# Nanobody design against an Oceanispirochaeta Dabb family protein

The target is a Dabb family protein from Oceanispirochaeta, and the sequence used may be one domain of it. The binder is a 121-residue nanobody (VHH).

Target sequence: MIKHVVMWTLKDKTKAEELKKAIDSMKGKISSLTDIECGINYNENADCDLVLISMHKTRQDLDAYQVDPIHKEVGVLIGGSVSSRHAVDFEY

Starting nanobody: QVQLVESGGGLVQAGGSLRLSCAASGFTYRIPVTWWYRQAPGKEREWVAAITESGRLSWYADSVKGRFTISRDNAKNTVYLQMNSLKPEDTAVYYCNVLTESSSGGFEDYWGQGTQVTVSA

The two are predicted to dock like this:
């Protein structure tokens, strides 16, 4: 099992709920995506504003998820909305 | 010259329906996401609904989920907002907004001029 964790800072923090709903809308629509959740930072002292946590059965499924047409469309939205990106992929 | 033109607003009684249109023209780059926003008098502009270029994904603010439906017709470069079960609280100017790529590889926002929706009790 693989977890893909991405944290972002947002150009406009008031868009956090909109972006969360866009990310959450992928759940159940991509066969290589076992599960996904998006969290909005509540802590004023934290470094990032938004987190995505996705789960995949294999490393090959993570690769397939990242090139999926649905992921690509959400990725364009996220890419236009963020000022920094940090990611960690790990087995569990 | 790029343009976004909203239409379909008007006066309707509570419980009624309206269909808004957002027609896009003059864009040379793709429009990966189109949004509807609204702004009531004395309030901040709020996001309502969004749809991707392909129409594969759409998502909604909680206040309109189940009542509003966003859709698109790519042959007409038009995005629609079907508003059902309207409430007086839905009274606002409705704006469409698009994100498009610029020639430099960044992204730019474009806004329409808005269409008024008034829901009477």

The site on the target is mostly helical, with residues from Glu17 to Met26 on one side and from Pro69 to Ser81 on the other. Lys15 and Lys29 adjoin it in loops.

All complexes here are computer models, and the binding outcomes are predicted from them rather than measured. Numbering is sequential along each chain, with no antibody scheme applied. Every mutation is in the nanobody, and each variant is built on and compared with the reference, the best design up to that point.

## 1. Leu57 to Met

Leu57, in CDR2, rests against the target's Ser25, Lys29 and Ile70. Predicted affinity with Met falls far below that of the reference, and no reliable binding arrangement emerges. Met is also hydrophobic, so the loss of leucine's branched shape may be what matters.

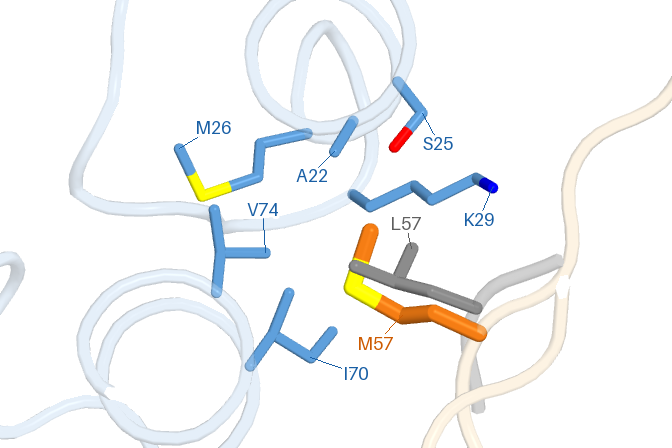
Leu57 to Met near the target's Ser25, Lys29 and Ile70, with the old side chain in gray, the new one in orange and target residues in blue. Dashes in these pictures mark polar contacts in a single prediction; the text counts only contacts that most of the models share.

## 2. Glu53 to Arg

Glu53, in CDR2, only grazes the target's Glu73. With Arg here, the target is expected to find the nanobody a looser partner. The model cannot place the variant with confidence. A positive charge near Glu73 looks attractive on paper, and the contacts do not explain the loss.

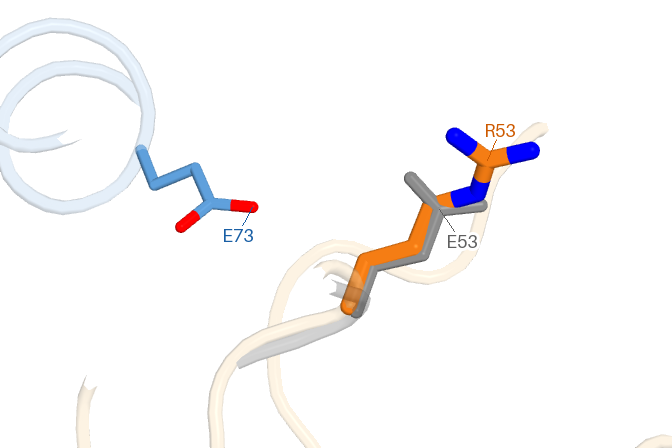
Glu53 to Arg beside the target's Glu73.

## 3. Thr52 to Tyr

Thr52, in CDR2, lies against the target's Glu73. Tyr renders the nanobody far less potent at binding in the prediction, leaving its position on the target uncertain. The large ring probably cannot fit where CDR2 approaches the helix so closely.

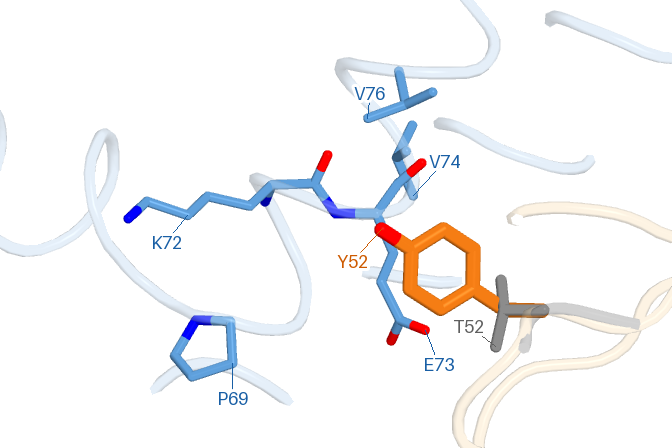
Thr52 to Tyr, superposed on the reference pose, near the target's Pro69, Glu73 and Val76.

## 4. Leu57 to Arg

This variant puts a long, positive side chain in place of the leucine that meets the target's Ser25, Lys29 and Ile70. The prediction is a worse binder, docked in a different pose. There Arg57 forms a salt bridge with the target's Asp63 and lies along its Gln60, hydrogen bonding to that residue's backbone. Arginine may suit the original spot poorly, given the nonpolar Ile70 and the like charge of Lys29.

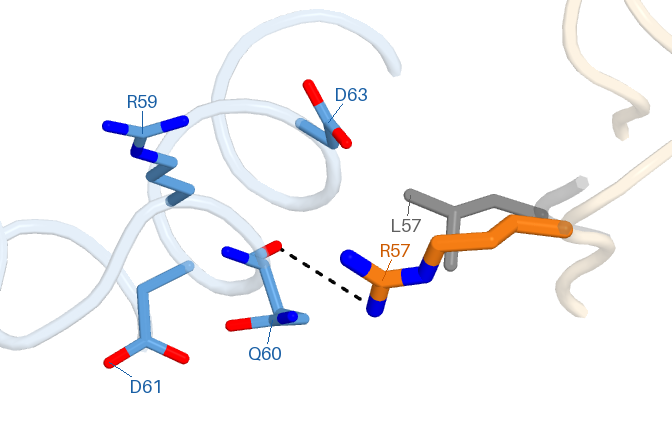
Leu57 to Arg near the target's Gln60 and Asp63, with the reference superposed on the variant's pose.

## 5. Leu57 to Ile

Ile keeps the size and hydrophobicity of Leu57 but moves the branch closer to the backbone, opposite the target's Ser25, Lys29 and Ile70. Computed affinity drops steeply from the reference, and the docking is unresolved. Since even an isomer cannot stand in, the position appears to select for shape.

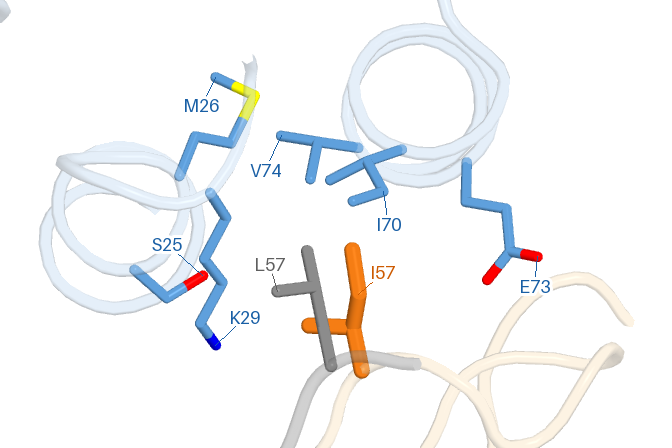
Leu57 to Ile among the target's Ser25, Met26, Lys29 and Ile70.

## 6. Ser54 to Thr

Ser54, in CDR2, hydrogen bonds to the target's Glu73 through both backbone and side chain. Given Thr instead, the target is predicted to find the nanobody a much looser partner. No dependable complex is obtained. The hydroxyl remains, but the added methyl may crowd the loop or turn that hydroxyl away from Glu73.

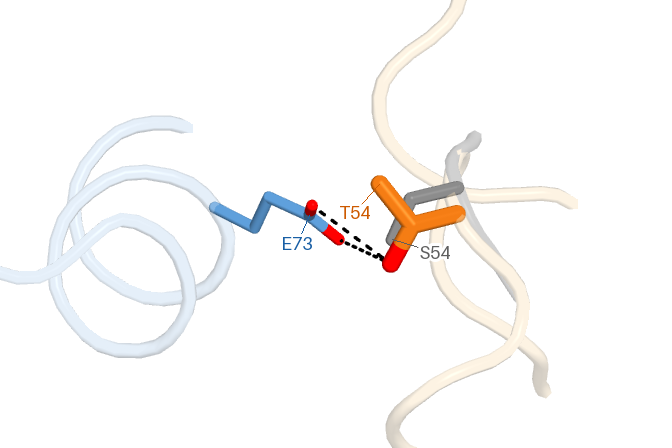
Ser54 to Thr beside the target's Glu73.

## 7. Glu53 to Gly, Arg56 to Leu and Leu99 to Phe

In CDR2, Glu53 brushes the target's Glu73, while Arg56 forms a salt bridge with it and leans on Ile70. Leu99, in CDR3, has no consistent target contact. Together the mutations make the nanobody more potent at binding in the model, and this variant becomes the reference.

The backbone of Gly53 now hydrogen bonds to the target's Glu73. Leu56 keeps the Ile70 contact without the salt bridge, and Phe99 reaches the target's Leu77 and Gly80. Elsewhere, the nanobody's Leu57 gains the target's Met26, its Phe107 gains Gly79, and its Val33 loses Leu77. Removing an acid near Glu73 and adding nonpolar coverage could both help, but no mutation can be credited separately.

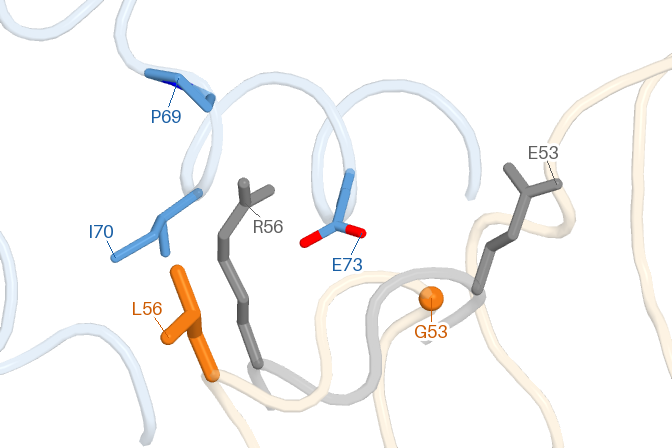
Arg56 to Leu and Glu53 to Gly near the target's Pro69, Ile70 and Glu73.

## 8. Leu57 to Ser

In the current reference, Leu57 contacts the target's Met26, Lys29 and Ile70. Ser gives a much worse predicted binder, with no settled pose. A short, polar side chain presumably leaves empty the space that leucine fills.

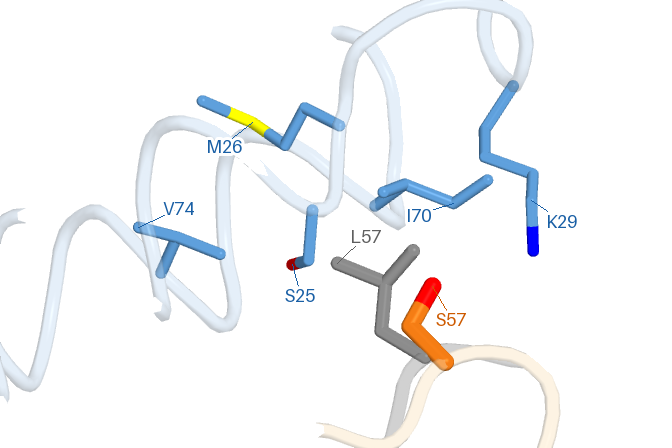
Leu57 to Ser, superposed on the reference pose, near the target's Met26, Lys29 and Ile70.

## 9. Trp59 to Tyr

Trp59, in CDR2, covers the target's Lys21, Ala22 and Ser25. Modelled affinity with Tyr is greatly diminished relative to the reference, and the placement is unreliable. Tyrosine is still aromatic, but its single ring probably covers this helix face less well than the broad indole.

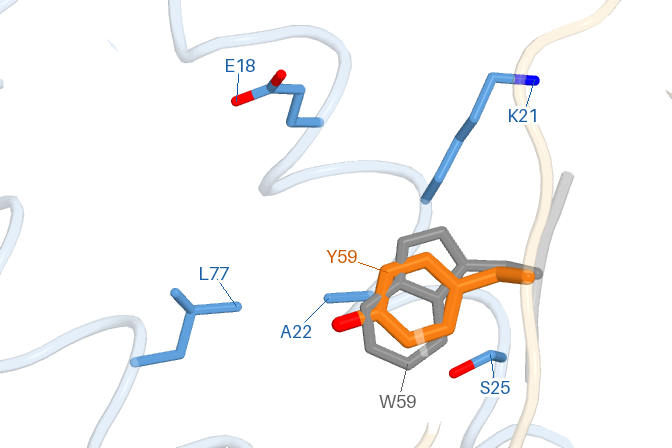
Trp59 to Tyr near the target's Lys21, Ala22, Ser25 and Leu77.

## 10. Leu57 to Glu

This mutation brings a negative charge to where Leu57 meets the target's Met26, Lys29 and Ile70. The target is expected to find this variant a far looser partner, and the model offers no trustworthy pose. Any attraction to Lys29 seems insufficient to offset losing leucine's fit and putting a carboxylate against nonpolar residues.

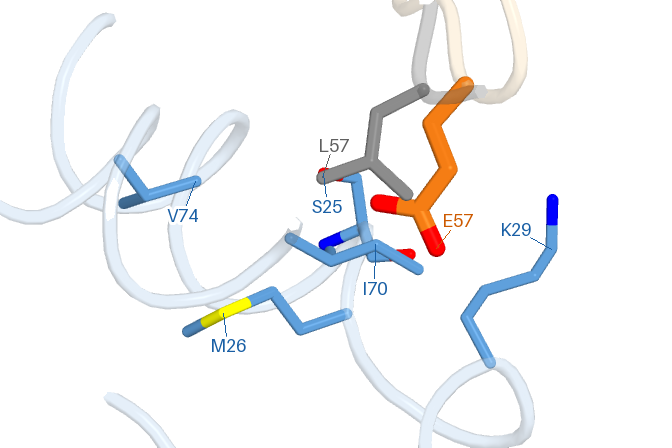
Leu57 to Glu, superposed on the reference pose, near the target's Met26, Lys29 and Ile70.

## 11. Thr100 to Ser

Thr100, in CDR3, has no persistent contact with the target. Ser renders the nanobody a more potent binder in the prediction and is carried into the reference.

Ser100 makes no lasting contact either. The nanobody's Asp109 gains a salt bridge with the target's Lys15, and its Leu57 trades the target's Met26 for Ser25. Its Asp62 loses a salt bridge with the target's Lys21, and its Phe107 loses Gly79. The effect may be indirect, through the shape of CDR3, but these mixed changes do not clearly explain it.

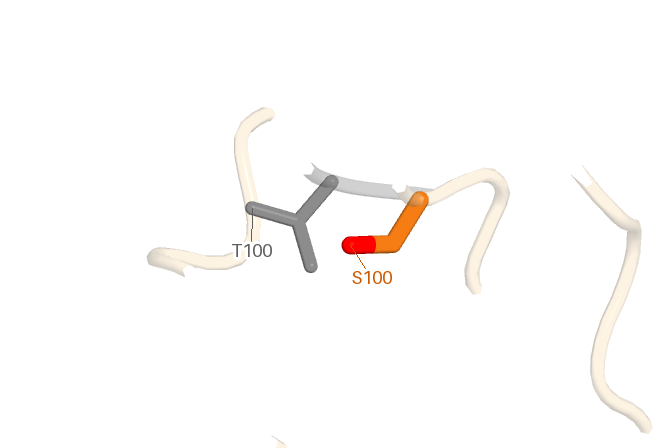
Thr100 to Ser, with no target residue close enough to be drawn.

## 12. Arg30 to Trp, Phe99 to His and Asp109 to Gly

Arg30, in CDR1, lies against the target's Glu73 and forms a salt bridge with it. In CDR3, Phe99 sits over the target's Gly80 and Asp109 pairs with its Lys15. The combination is computed to be a worse binder.

Trp30 only skims the target's Glu73, His99 makes marginal contact with its Leu77, and Gly109 has no regular partner. The lost charge pairs and poorer cover of Gly80 are all plausible causes, and this variant cannot separate them.

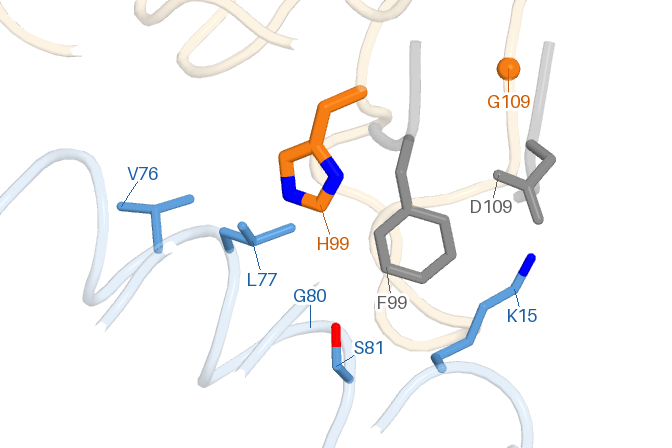
Phe99 to His and Asp109 to Gly near the target's Lys15, Leu77 and Gly80.

## 13. Val33 to Met, Ser54 to Asp and Leu57 to Ile

Val33, in CDR1, touches the target's Leu77. Ser54 hydrogen bonds to the target's Glu73, and Leu57 meets its Ser25, Lys29 and Ile70. Predicted affinity ends up far below the reference, without a credible docking. Ile57 alone was very unfavorable in an earlier background and may be enough to account for this. Asp54 could also repel Glu73, while the effect of Met33 is unknown.

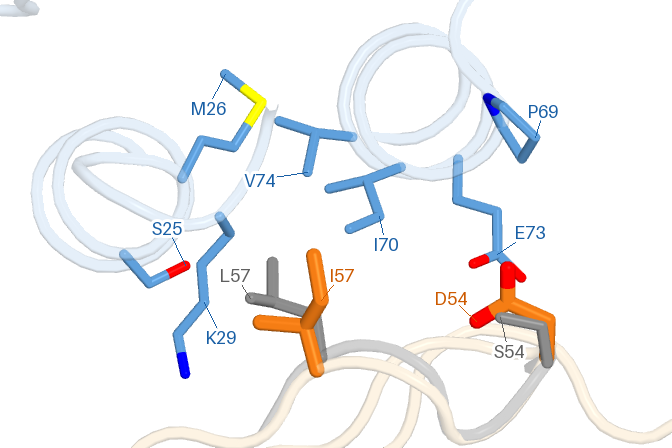
Leu57 to Ile and Ser54 to Asp, superposed on the reference pose, near the target's Lys29, Ile70 and Glu73.

## 14. Arg30 to Ser, Val33 to Gly and Phe107 to Ser

Arg30 pairs with the target's Glu73, Val33 touches its Leu77, and Phe107, in CDR3, lies across its Val76 and Gly80. With all three mutations, the target is predicted to find the nanobody a much looser partner. The binding arrangement is left undetermined. Each side chain shrinks, which probably strips contact from the same target helix, though the individual costs are unknown.

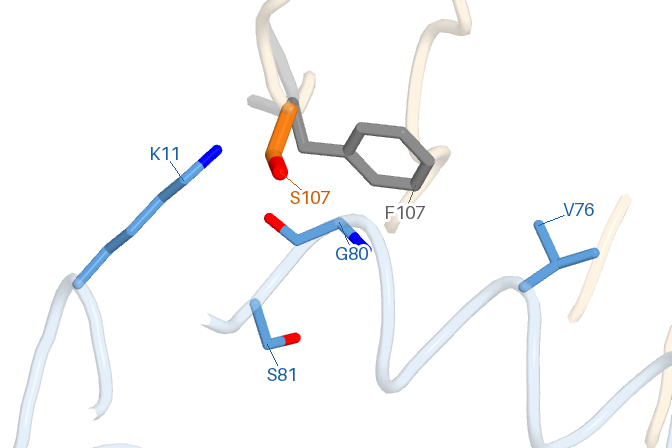
Phe107 to Ser, superposed on the reference pose, near the target's Val76, Gly80 and Ser81.

## 15. Phe107 to Asp

Here Phe107 alone changes, exchanging the ring that covers the target's Val76 and Gly80 for a small acid. The mutation makes the nanobody far less potent at binding in the model, and no convincing pose is found. Glycine leaves a flat patch on a helix that a ring can lie against, and Asp is probably too short and polar to do the same.

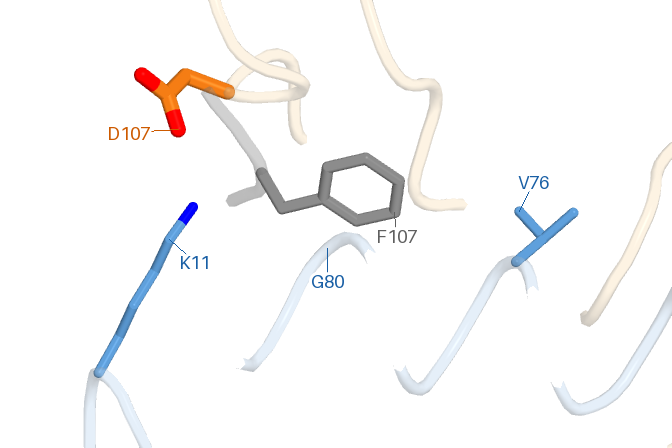
Phe107 to Asp near the target's Lys11, Val76 and Gly80.

## 16. Pro32 to Val

Pro32, in CDR1, rests against the target's Val76. Val yields a better predicted binder and joins the reference.

Val32 keeps Val76 and also reaches the target's Leu77. The nanobody's Arg30 now contacts Val76 too. Its Trp59 leaves the target's Ser25, gains Leu77 and hydrogen bonds to the backbone of the target's Glu18. Valine probably fits this nonpolar patch more fully, and removing proline's constraint may let the loop settle.

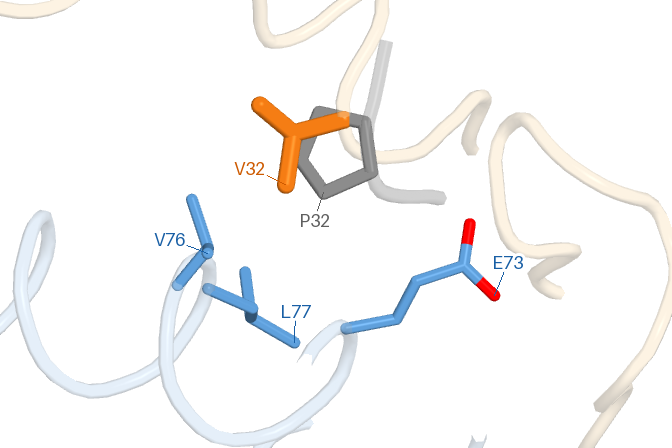
Pro32 to Val near the target's Glu73, Val76 and Leu77.

## The best design

Variant 16 is the best overall, carrying Pro32 to Val, Glu53 to Gly, Arg56 to Leu, Leu99 to Phe and Thr100 to Ser. It is predicted to bind far better than the starting nanobody, and its interface is modelled with confidence.

Final sequence: QVQLVESGGGLVQAGGSLRLSCAASGFTYRIVVTWWYRQAPGKEREWVAAITGSGLLSWYADSVKGRFTISRDNAKNTVYLQMNSLKPEDTAVYYCNVFSESSSGGFEDYWGQGTQVTVSA

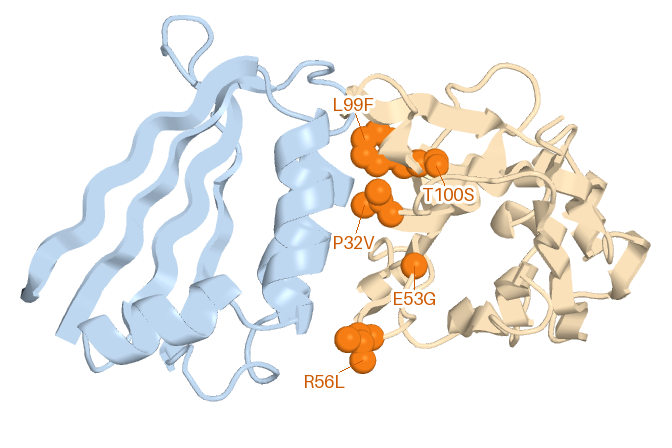
The whole final complex, with the target in pale blue, the nanobody in pale orange and side chains that differ from the start as orange spheres.

## What the target wants from a binder

The predictions favor nonpolar cover over the target's Val76, Leu77 and Gly80. The nanobody supplies it with Val32, Val33, Trp35, Phe99 and Phe107, and the single mutations support valine at 32 and a ring at 107. They also favor the broad Trp59 against the target's Lys21, Ala22 and Leu77, and specifically Leu57 against its Ser25, Lys29 and Ile70.

Around the target's Glu73, the models favor a compact CDR2 that donates hydrogen bonds from Thr52, Gly53 and Ser54. Gly53, Leu56 and Phe99 are supported as a set. At the edge of the final model, the nanobody's Tyr37 hydrogen bonds to the target's Glu18, and its Asp62 and Asp109 pair with the target's Lys21 and Lys15, respectively. Ser100 is favored despite having no steady contact.

The predictions argue against added bulk at nanobody positions 52 to 54, a smaller ring at 59, an acid at 107 and every replacement tried for Leu57. Even conservative swaps such as Leu to Ile or Ser to Thr are expected to cost much of the binding at these closely fitted positions.